# Antibody variants against a PadR family transcriptional regulator

The target is a bacterial transcriptional regulator of the PadR family: MERNQGNLLQGTLDLLILKAIGDGEFHGLGIARRVEQITGDTFKVRPGSLFPALHRMEEAGWLKSFWGASENNRRAKYYRRTKAGERQLGVETEQWTTISRAIGHALKTT

The starting antibody Fv (each chain numbered sequentially, with H: marking heavy, L: light and no prefix the target): VH: QVQLVQSGAEVKKPGSSVKVSCKASGYTFKDYLIEWVRQAPGQGLEWMGIIEIEYDLIDYNQRFKGRVTITADESTSTAYMELSSLRSEDTAVYYCARREGEGGKQKMLWGQGTLVTVSS VL: DIVMTQTPLSLSVTPGQPASISCRSSQSVLTSKGINILHWYLQKPGQSPQLLIYEGSNRASGVPDRFSGSGSGTDFTLKISRVEAEDVGVYYCMQMWKPPGTFGQGTKLEIK

Computed backbone of the complex, before any changes:
């Protein structure tokens, strides 16, 4: 059974965040910028959506954080992906692939 | 000039709360992190927590188990640390500090410290 | 929590002689960009702490070049090439790689 619409939308943002961080470390606005880049500027992620997601994902153990120097000599909170986050990216990717294939099939029957 | 000025010394009874203020001047308050560090008499430094004021991002030392609340008031450029359910081992000097980095070198600005004494 | 262990805990030095303080973390504090989230502080008697070395090896603003930091990952060293009377105090290493931030126990430096 598929997730409800709210969980699917949340999972899409989570997938993009996990992909954007990769094996690096980025502060929040750096993550947003990276999501925009890897989606060809298709997705704009605002602080009001981004930071609640980062918090939830840290509580889930998919991300960890630290307090480091920003690129502009301002210290900020940085995030990195954990091993659990790497596994979760795999899960989210498989789910998206399945949904995308199913939708593609359905669209071809008409 | 850039300053962090803390509230004055306090004497508290066990079980009560204390709220230490840290007033910032000489810079754009929301652009920087404020950390809280304490030092019991004759002891080393203990990190309590940190706030990134612009986005209200806060981390606490879990050893305090929710007894610490860190807040900031942008309108008065003041950060606060409140410690509840005080115990005698909470007797310490409490410091606020701002991390900064300019021109490729870093500096850290410290408040003068606030002595909190918890005694019955 | 990452445990920070300093050695020695006390150090008595003749003026003009070198001093060395070791700090070991229970986990690596090195980022993927090669930055160690490890700092050194000095607390002079009766004063607030002050930043000496940030990110393992960079001297903070206003810190004399007789202070140097080295090391990476889990093993770090603070060196004072020639100890002066103003260097008396307690030295702390500290990490912020993984919250909560944690300090070493401190190393008290005294003049012999």
């Amino acid at each position: 059974m598929e997730r409800n619409q709210g969980n699917l939308l949340q999972g899409t943002l989570d997938l993009l965040i996990l992909k954007a961080i990769g094996d690096g470390e980025f502060h929040g606005l750096g993550i947003a910028r990276r999501v925009e880049q890897i989606t060809g500027d298709t997705f704009k992620v605002r602080p009001g959506s981004l930071f609640p997601a980062l918090h939830r994902m840290e509580e889930a153990g998919w991300l960890k954080s630290f307090w480091g120097a920003s690129e502009n000599n301002r210290r900020a909170k940085y995030y990195r992906r954990t091993k659990a986050g790497e596994r979760q990216l795999g899960v989210e990717t498989e789910q998206w692939t399945t949904i995308s294939r199913a939708i593609g099939h359905a669209l071809k029957t008409t | 000039q850039v300053q962090l000025v803390q509230s004055g010394a306090e004497v508290k009874k066990p079980g009560s709360s204390v709220k230490v203020s840290c007033k910032a001047s000489g810079y754009t308050f929301k652009d920087y992190l404020i950390e809280w560090v304490r030092q019991a008499p004759g002891q080393g430094l203990e990190w309590m927590g940190i706030i990134e004021i612009e986005y209200d991002l806060i981390d606490y030392n879990q050893r305090f188990k929710g007894r610490v609340t860190i807040t900031a008031d942008e309108s008065t450029s003041t950060a606060y640390m409140e410690l509840s359910s005080l115990r005698s081992e909470d007797t310490a000097v409490y410091y606020c500090a701002r991390r900064e980095g300019e021109g490729g070198k870093q500096k850290m600005l410290w408040g003068q410290g606030t002595l909190v004494t918890v005694s019955s | 929590d990452i445990v920070m262990t300093q050695t020695p805990l006390s150090l008595s030095v003749t003026p003009g002689q070198p001093a060395s303080i070791s700090c070991r973390s229970s986990q690596s504090v090195l980022t993927s960009k090669g930055i160690n989230i490890l700092h050194w502080y000095l607390q002079k008697p009766g004063q607030s702490p002050q930043l000496l070395i940030y990110e393992g090896s960079n001297r903070a603003s206003g810190v004399p070049d007789r202070f140097s930091g080295s090391g990476s990952g889990t093993d770090f060293t603070l060196k004072i090439s020639r100890v002066e009377a103003e260097d008396v105090g307690v030295y702390y290493c500290m990490q912020m790689w993984k919250p909560p931030g944690t300090f070493g126990q401190g190393t008290k430096l005294e003049i012999k």

All structures and effects on binding here are computed predictions, not measurements.

## 1. H:D59->I

The H:D59->I edit greatly decreases the binder's predicted affinity. In the starting design, our first baseline, this CDR-H2 aspartate forms a salt bridge with K77 and both lies against and hydrogen-bonds to W67. The variant cannot be placed reliably on the target, but an isoleucine side chain can supply neither polar interaction, which probably explains the loss.

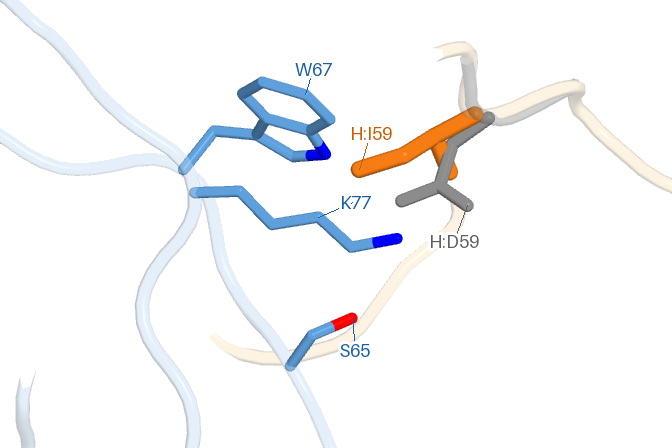
H:D59->I overlaid on the baseline pose, with the old side chain gray, the new one orange and target residues S65, W67 and K77 blue. Here and below, any dashes link polar atoms that lie close in one sampled model; the discussion ignores those that don't recur across predictions.

## 2. H:D59->N

With H:D59->N, the complex is expected to form far less readily, and no dependable pose emerges. Asparagine keeps roughly the shape of aspartate and could still hydrogen-bond to W67, but it is neutral. This suggests that the negative charge facing K77 matters.

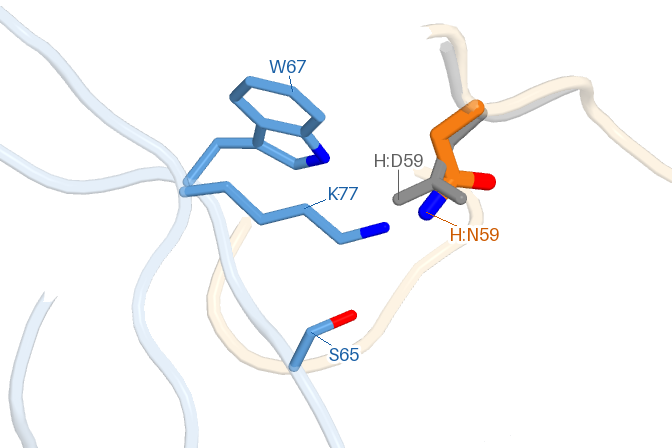
H:D59->N overlaid on the baseline pose, near target residues S65, W67 and K77.

## 3. H:Y55->R

In the H:Y55->R variant, predicted recognition of the target is poorer. The CDR-H2 tyrosine rests on P47 and F51, a nonpolar patch on the target's helical surface. The new arrangement is uncertain, but a flexible, charged arginine plausibly suits that patch less well than an aromatic ring.

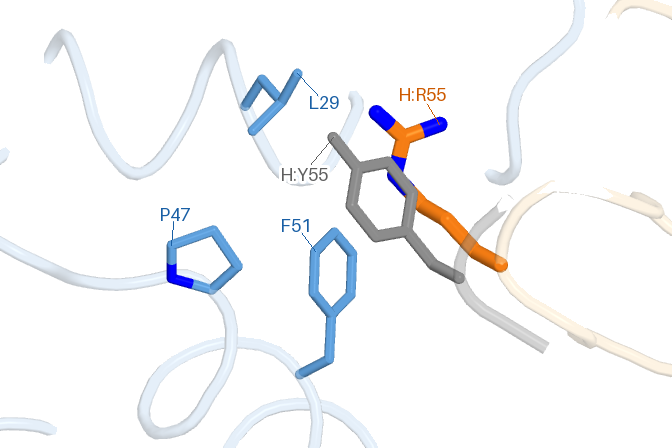
H:Y55->R with target residues L29, P47 and F51.

## 4. H:D59->E

For H:D59->E, the prediction is much weaker binding, with no trustworthy geometry to inspect. Glutamate preserves the charge but adds one methylene group. Taken together, the three edits here suggest that engaging both W67 and K77 takes a carboxylate at aspartate's shorter reach.

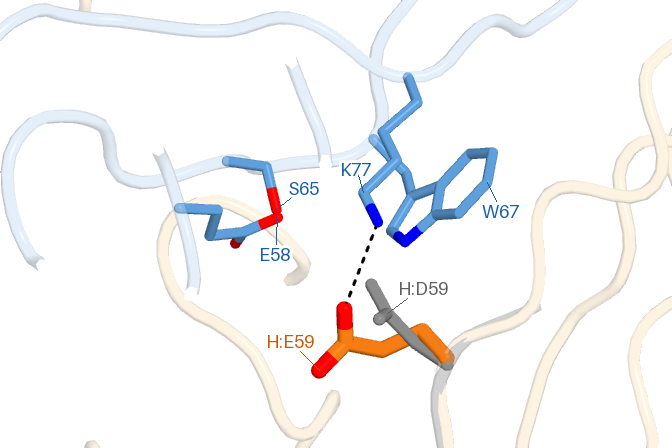
H:D59->E with target residues E58, S65, W67 and K77.

## 5. L:T31->G

Modelling L:T31->G suggests far poorer binding. This CDR-L1 threonine sits against F66, on a target strand. Glycine removes the side chain and makes the backbone more flexible. Either could be costly, and without a reliable pose we cannot separate them.

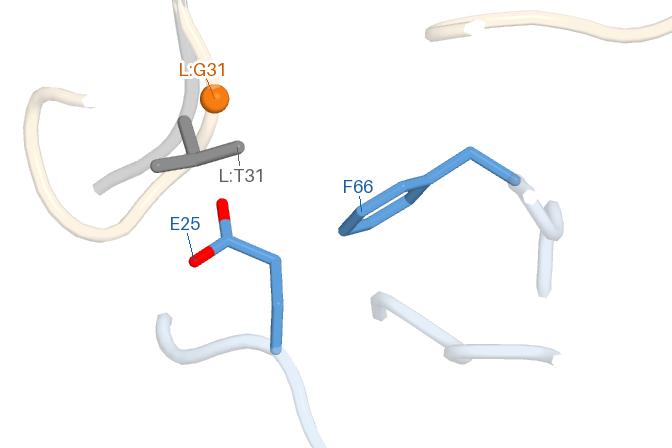
L:T31->G overlaid on the baseline pose, near target residues E25 and F66.

## 6. H:G101->L

Given H:G101->L, predicted binding drops sharply. The CDR-H3 glycine only grazes N73, and the variant's placement is unresolved, so the contacts do not explain the result. A bulky nonpolar side chain may be hard to accommodate at this polar edge.

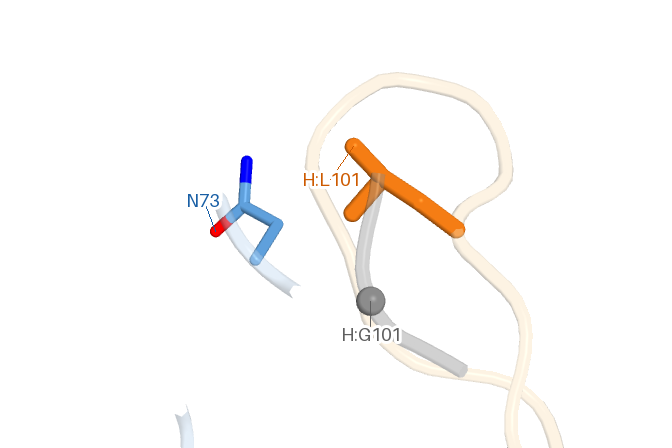
H:G101->L overlaid on the baseline pose, near target residue N73.

## 7. H:L57->Q

The H:L57->Q edit leaves predicted affinity about the same. In CDR-H2, leucine lies against F51 and K77. Glutamine keeps the F51 contact, gives up K77 and hydrogen-bonds to Y79, while H:Y55 picks up contact with L29. The gains and losses seem to balance, and the baseline keeps leucine.

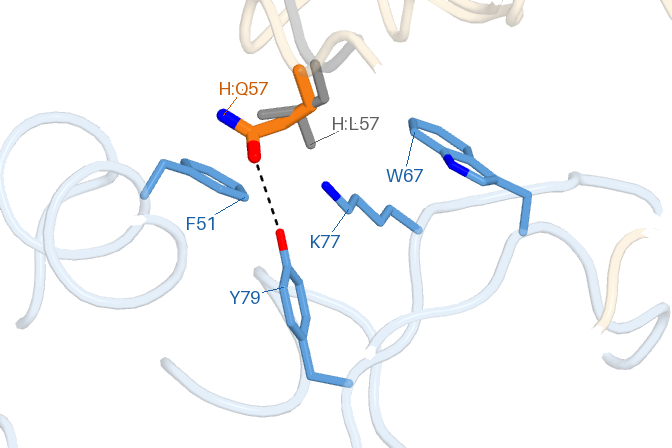
H:L57->Q with target residues F51, W67, K77 and Y79.

## 8. L:K98->E

With L:K98->E, the complex is expected to form more readily. The CDR-L3 lysine only brushes S65 and F66, whereas glutamate lies against K64 on the same strand and forms a salt bridge with it. Complementing that positive charge probably accounts for the gain, even though H:D59 now sits near the like-charged E58. This variant becomes the baseline.

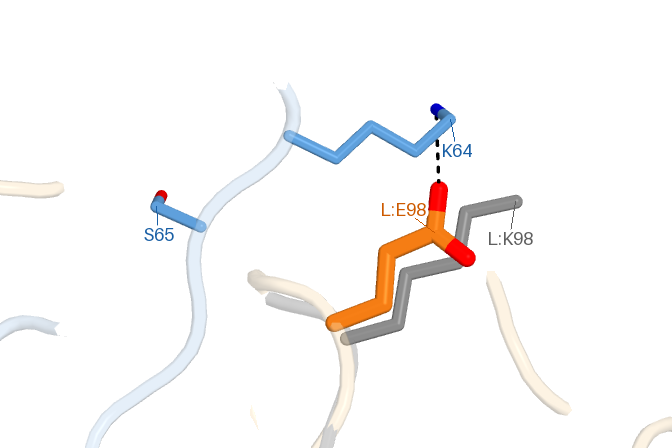
L:K98->E with target residues K64 and S65.

## 9. L:I37->M

In the L:I37->M variant, predicted recognition is essentially unchanged. Both side chains reach from CDR-L1 to F66, and the longer methionine also touches G68. Either nonpolar residue appears adequate against F66, so isoleucine stays.

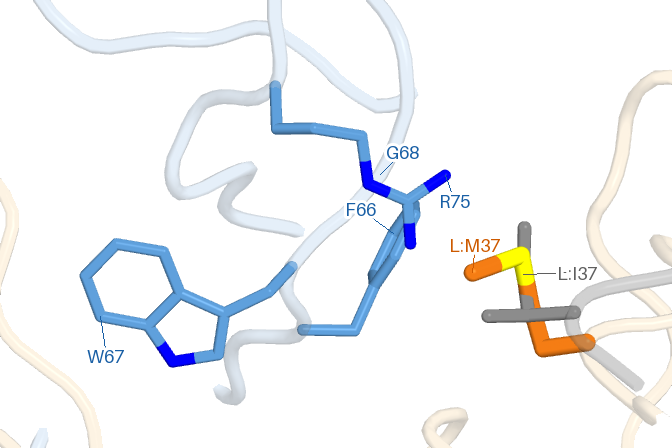
L:I37->M with target residues F66, W67, G68 and R75.

## 10. H:R99->W

For H:R99->W, the prediction is stronger binding. The CDR-H3 arginine lies against R75, bringing two positive charges together. Tryptophan keeps the contact with a neutral aromatic ring, generally a good partner for arginine.

The surroundings also change: H:Q106 gains hydrogen bonds to R75 and the backbone of N73, and L:E55 gains a salt bridge with R75. Relief of repulsion and these new bonds may both contribute. The edit joins L:K98->E in the baseline.

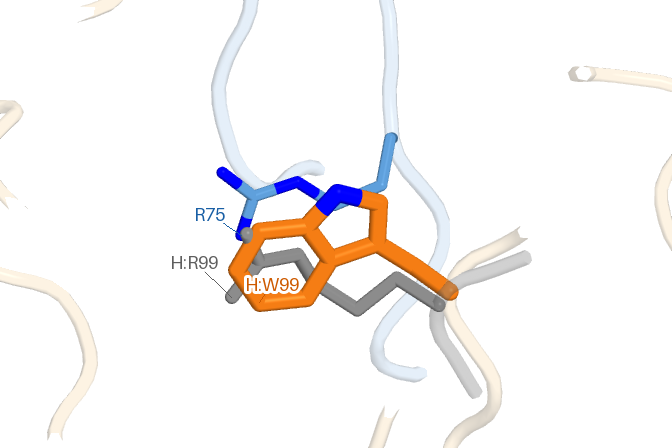
H:R99->W with target residue R75.

## 11. H:G101->N

Modelling H:G101->N suggests little change in binding. Glycine makes slight contact with N73, and asparagine only skims N72 and N73, while H:Q106 loses its hydrogen bond to R75. The position can evidently hold a side chain, so leucine's trouble may lie in its shape or nonpolar character, although it is compared with an earlier baseline. Glycine is retained.

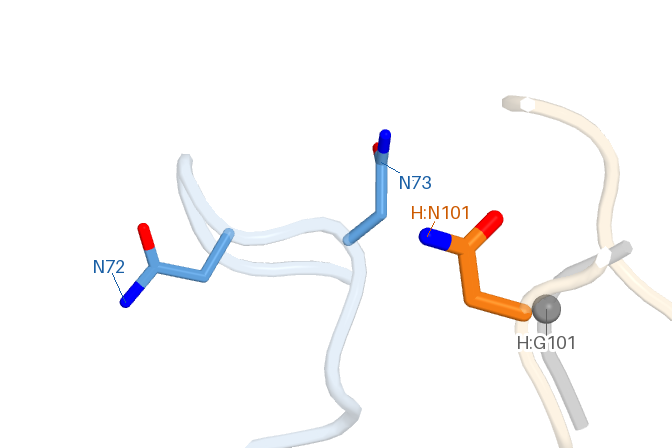
H:G101->N with target residues N72 and N73.

## 12. H:E52->D

Given H:E52->D, predicted binding stays about level. Both acids rest against W67 from CDR-H2, so shortening the side chain preserves the contact. Length seems less critical here than at H:D59. The baseline keeps glutamate.

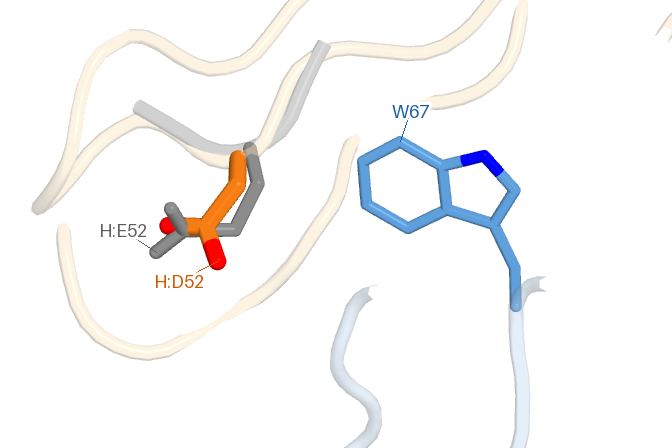
H:E52->D with target residue W67.

## 13. L:W97->Q

The L:W97->Q edit greatly decreases predicted affinity. The CDR-L3 tryptophan presses against both F66 and R80. Glutamine makes only glancing contact with these and S65, and neighbouring L:E98 loses its packing against K64. The broad ring probably provides a surface that a slim polar side chain cannot replace.

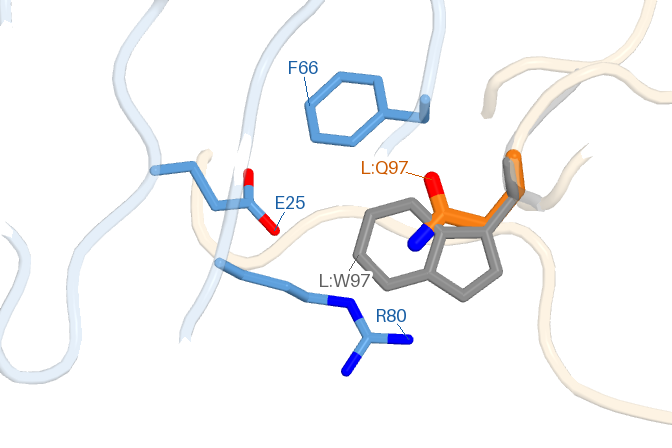
L:W97->Q with target residues E25, F66 and R80.

## 14. L:W97->Y

With L:W97->Y, the complex is expected to form less readily. Tyrosine retains the contacts with F66 and R80 and adds a hydrogen bond to E25, but L:E98 again loses its packing against K64. The penalty is milder than with glutamine, suggesting that an aromatic ring helps and the larger one fits best. Tryptophan stays.

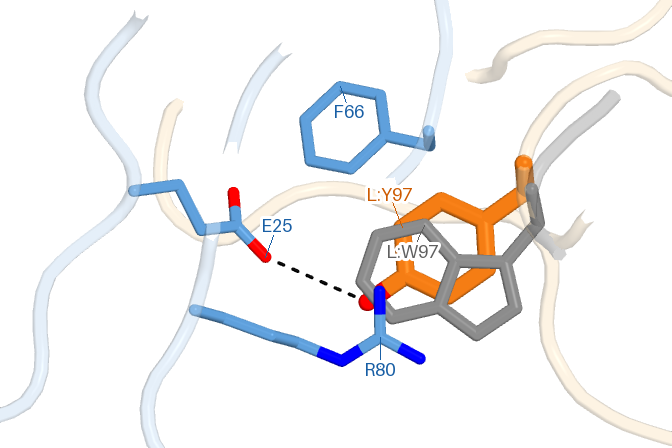
L:W97->Y with target residues E25, F66 and R80.

## 15. L:S32->G

In the L:S32->G variant, predicted recognition remains intact. This CDR-L1 serine hydrogen-bonds to E25, in a target loop, through both its backbone and its side chain. Glycine keeps only the backbone bond, so the hydroxyl appears to add little. Serine remains in the baseline.

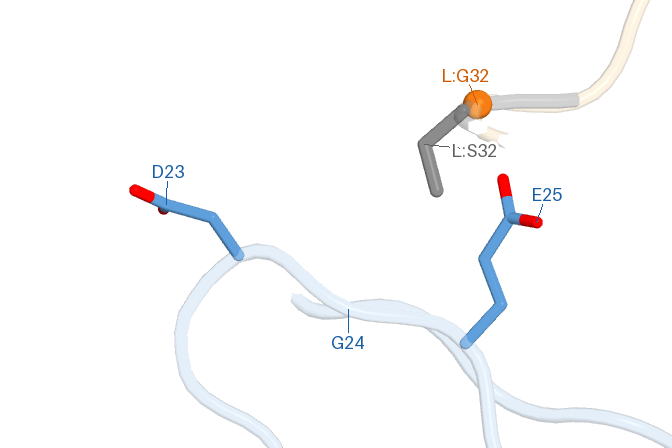
L:S32->G with target residues D23, G24 and E25.

## 16. H:L33->P

For H:L33->P, the prediction is better binding. Like leucine, proline sits against W67 and R75. Its CDR-H1 neighbour H:Y32 gains contact with R74, while H:Q106 loses its bond to the N73 backbone and L:E55 loses its salt bridge with R75.

This mixed exchange does not clearly explain the gain. Proline restricts the backbone and may hold the loop in a favorable shape. The edit is carried into the baseline.

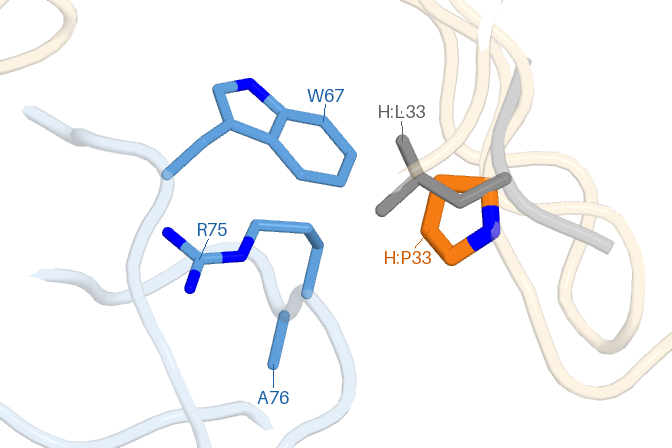
H:L33->P with target residues W67, R75 and A76.

## The resulting design

The best design overall combines L:K98->E, H:R99->W and H:L33->P. It is predicted to bind far better than the start, and its interface is modelled with confidence.

Its sequence is: VH: QVQLVQSGAEVKKPGSSVKVSCKASGYTFKDYPIEWVRQAPGQGLEWMGIIEIEYDLIDYNQRFKGRVTITADESTSTAYMELSSLRSEDTAVYYCARWEGEGGKQKMLWGQGTLVTVSS VL: DIVMTQTPLSLSVTPGQPASISCRSSQSVLTSKGINILHWYLQKPGQSPQLLIYEGSNRASGVPDRFSGSGSGTDFTLKISRVEAEDVGVYYCMQMWEPPGTFGQGTKLEIK

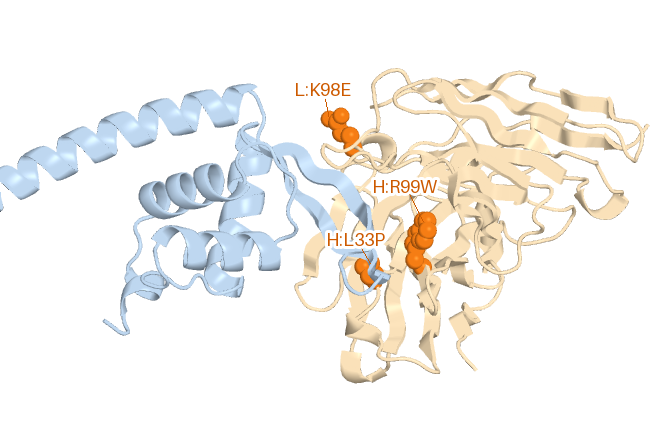
The whole final complex, with the target pale blue, the binder pale orange and the side chains that differ from the start as orange spheres.

## What this target wants from a binder

The predictions favor a binder that surrounds F66 and W67 on the target's strand. The light chain covers F66 with L:T31, a nonpolar residue at L:I37 and a large aromatic ring at L:W97, which also meets R80. Around W67, the preferences are proline over leucine at H:P33 and a short acid at H:D59, which also pairs with K77. H:I50 and L:M96 contact W67 too, the latter adding a hydrogen bond between backbones, though neither is varied here. On the helical patch of L29, P47 and F51, aromatic H:Y55 is preferred to arginine.

They also favor complementing the target's basic residues, with an acid at L:E98 facing K64 and a neutral aromatic ring at H:W99 against R75. H:D31, also unvaried, fits this pattern through its salt bridge with R74. There is more latitude at H:E52, H:L57, L:S32 and L:I37, where the tested replacements keep a main contact and leave predicted binding about level.

The predictions argue against placing positive charges beside K64 or R75, changing the charge or reach of H:D59, shrinking L:W97, removing the side chain of L:T31, and putting leucine at H:G101, where glycine or asparagine serves.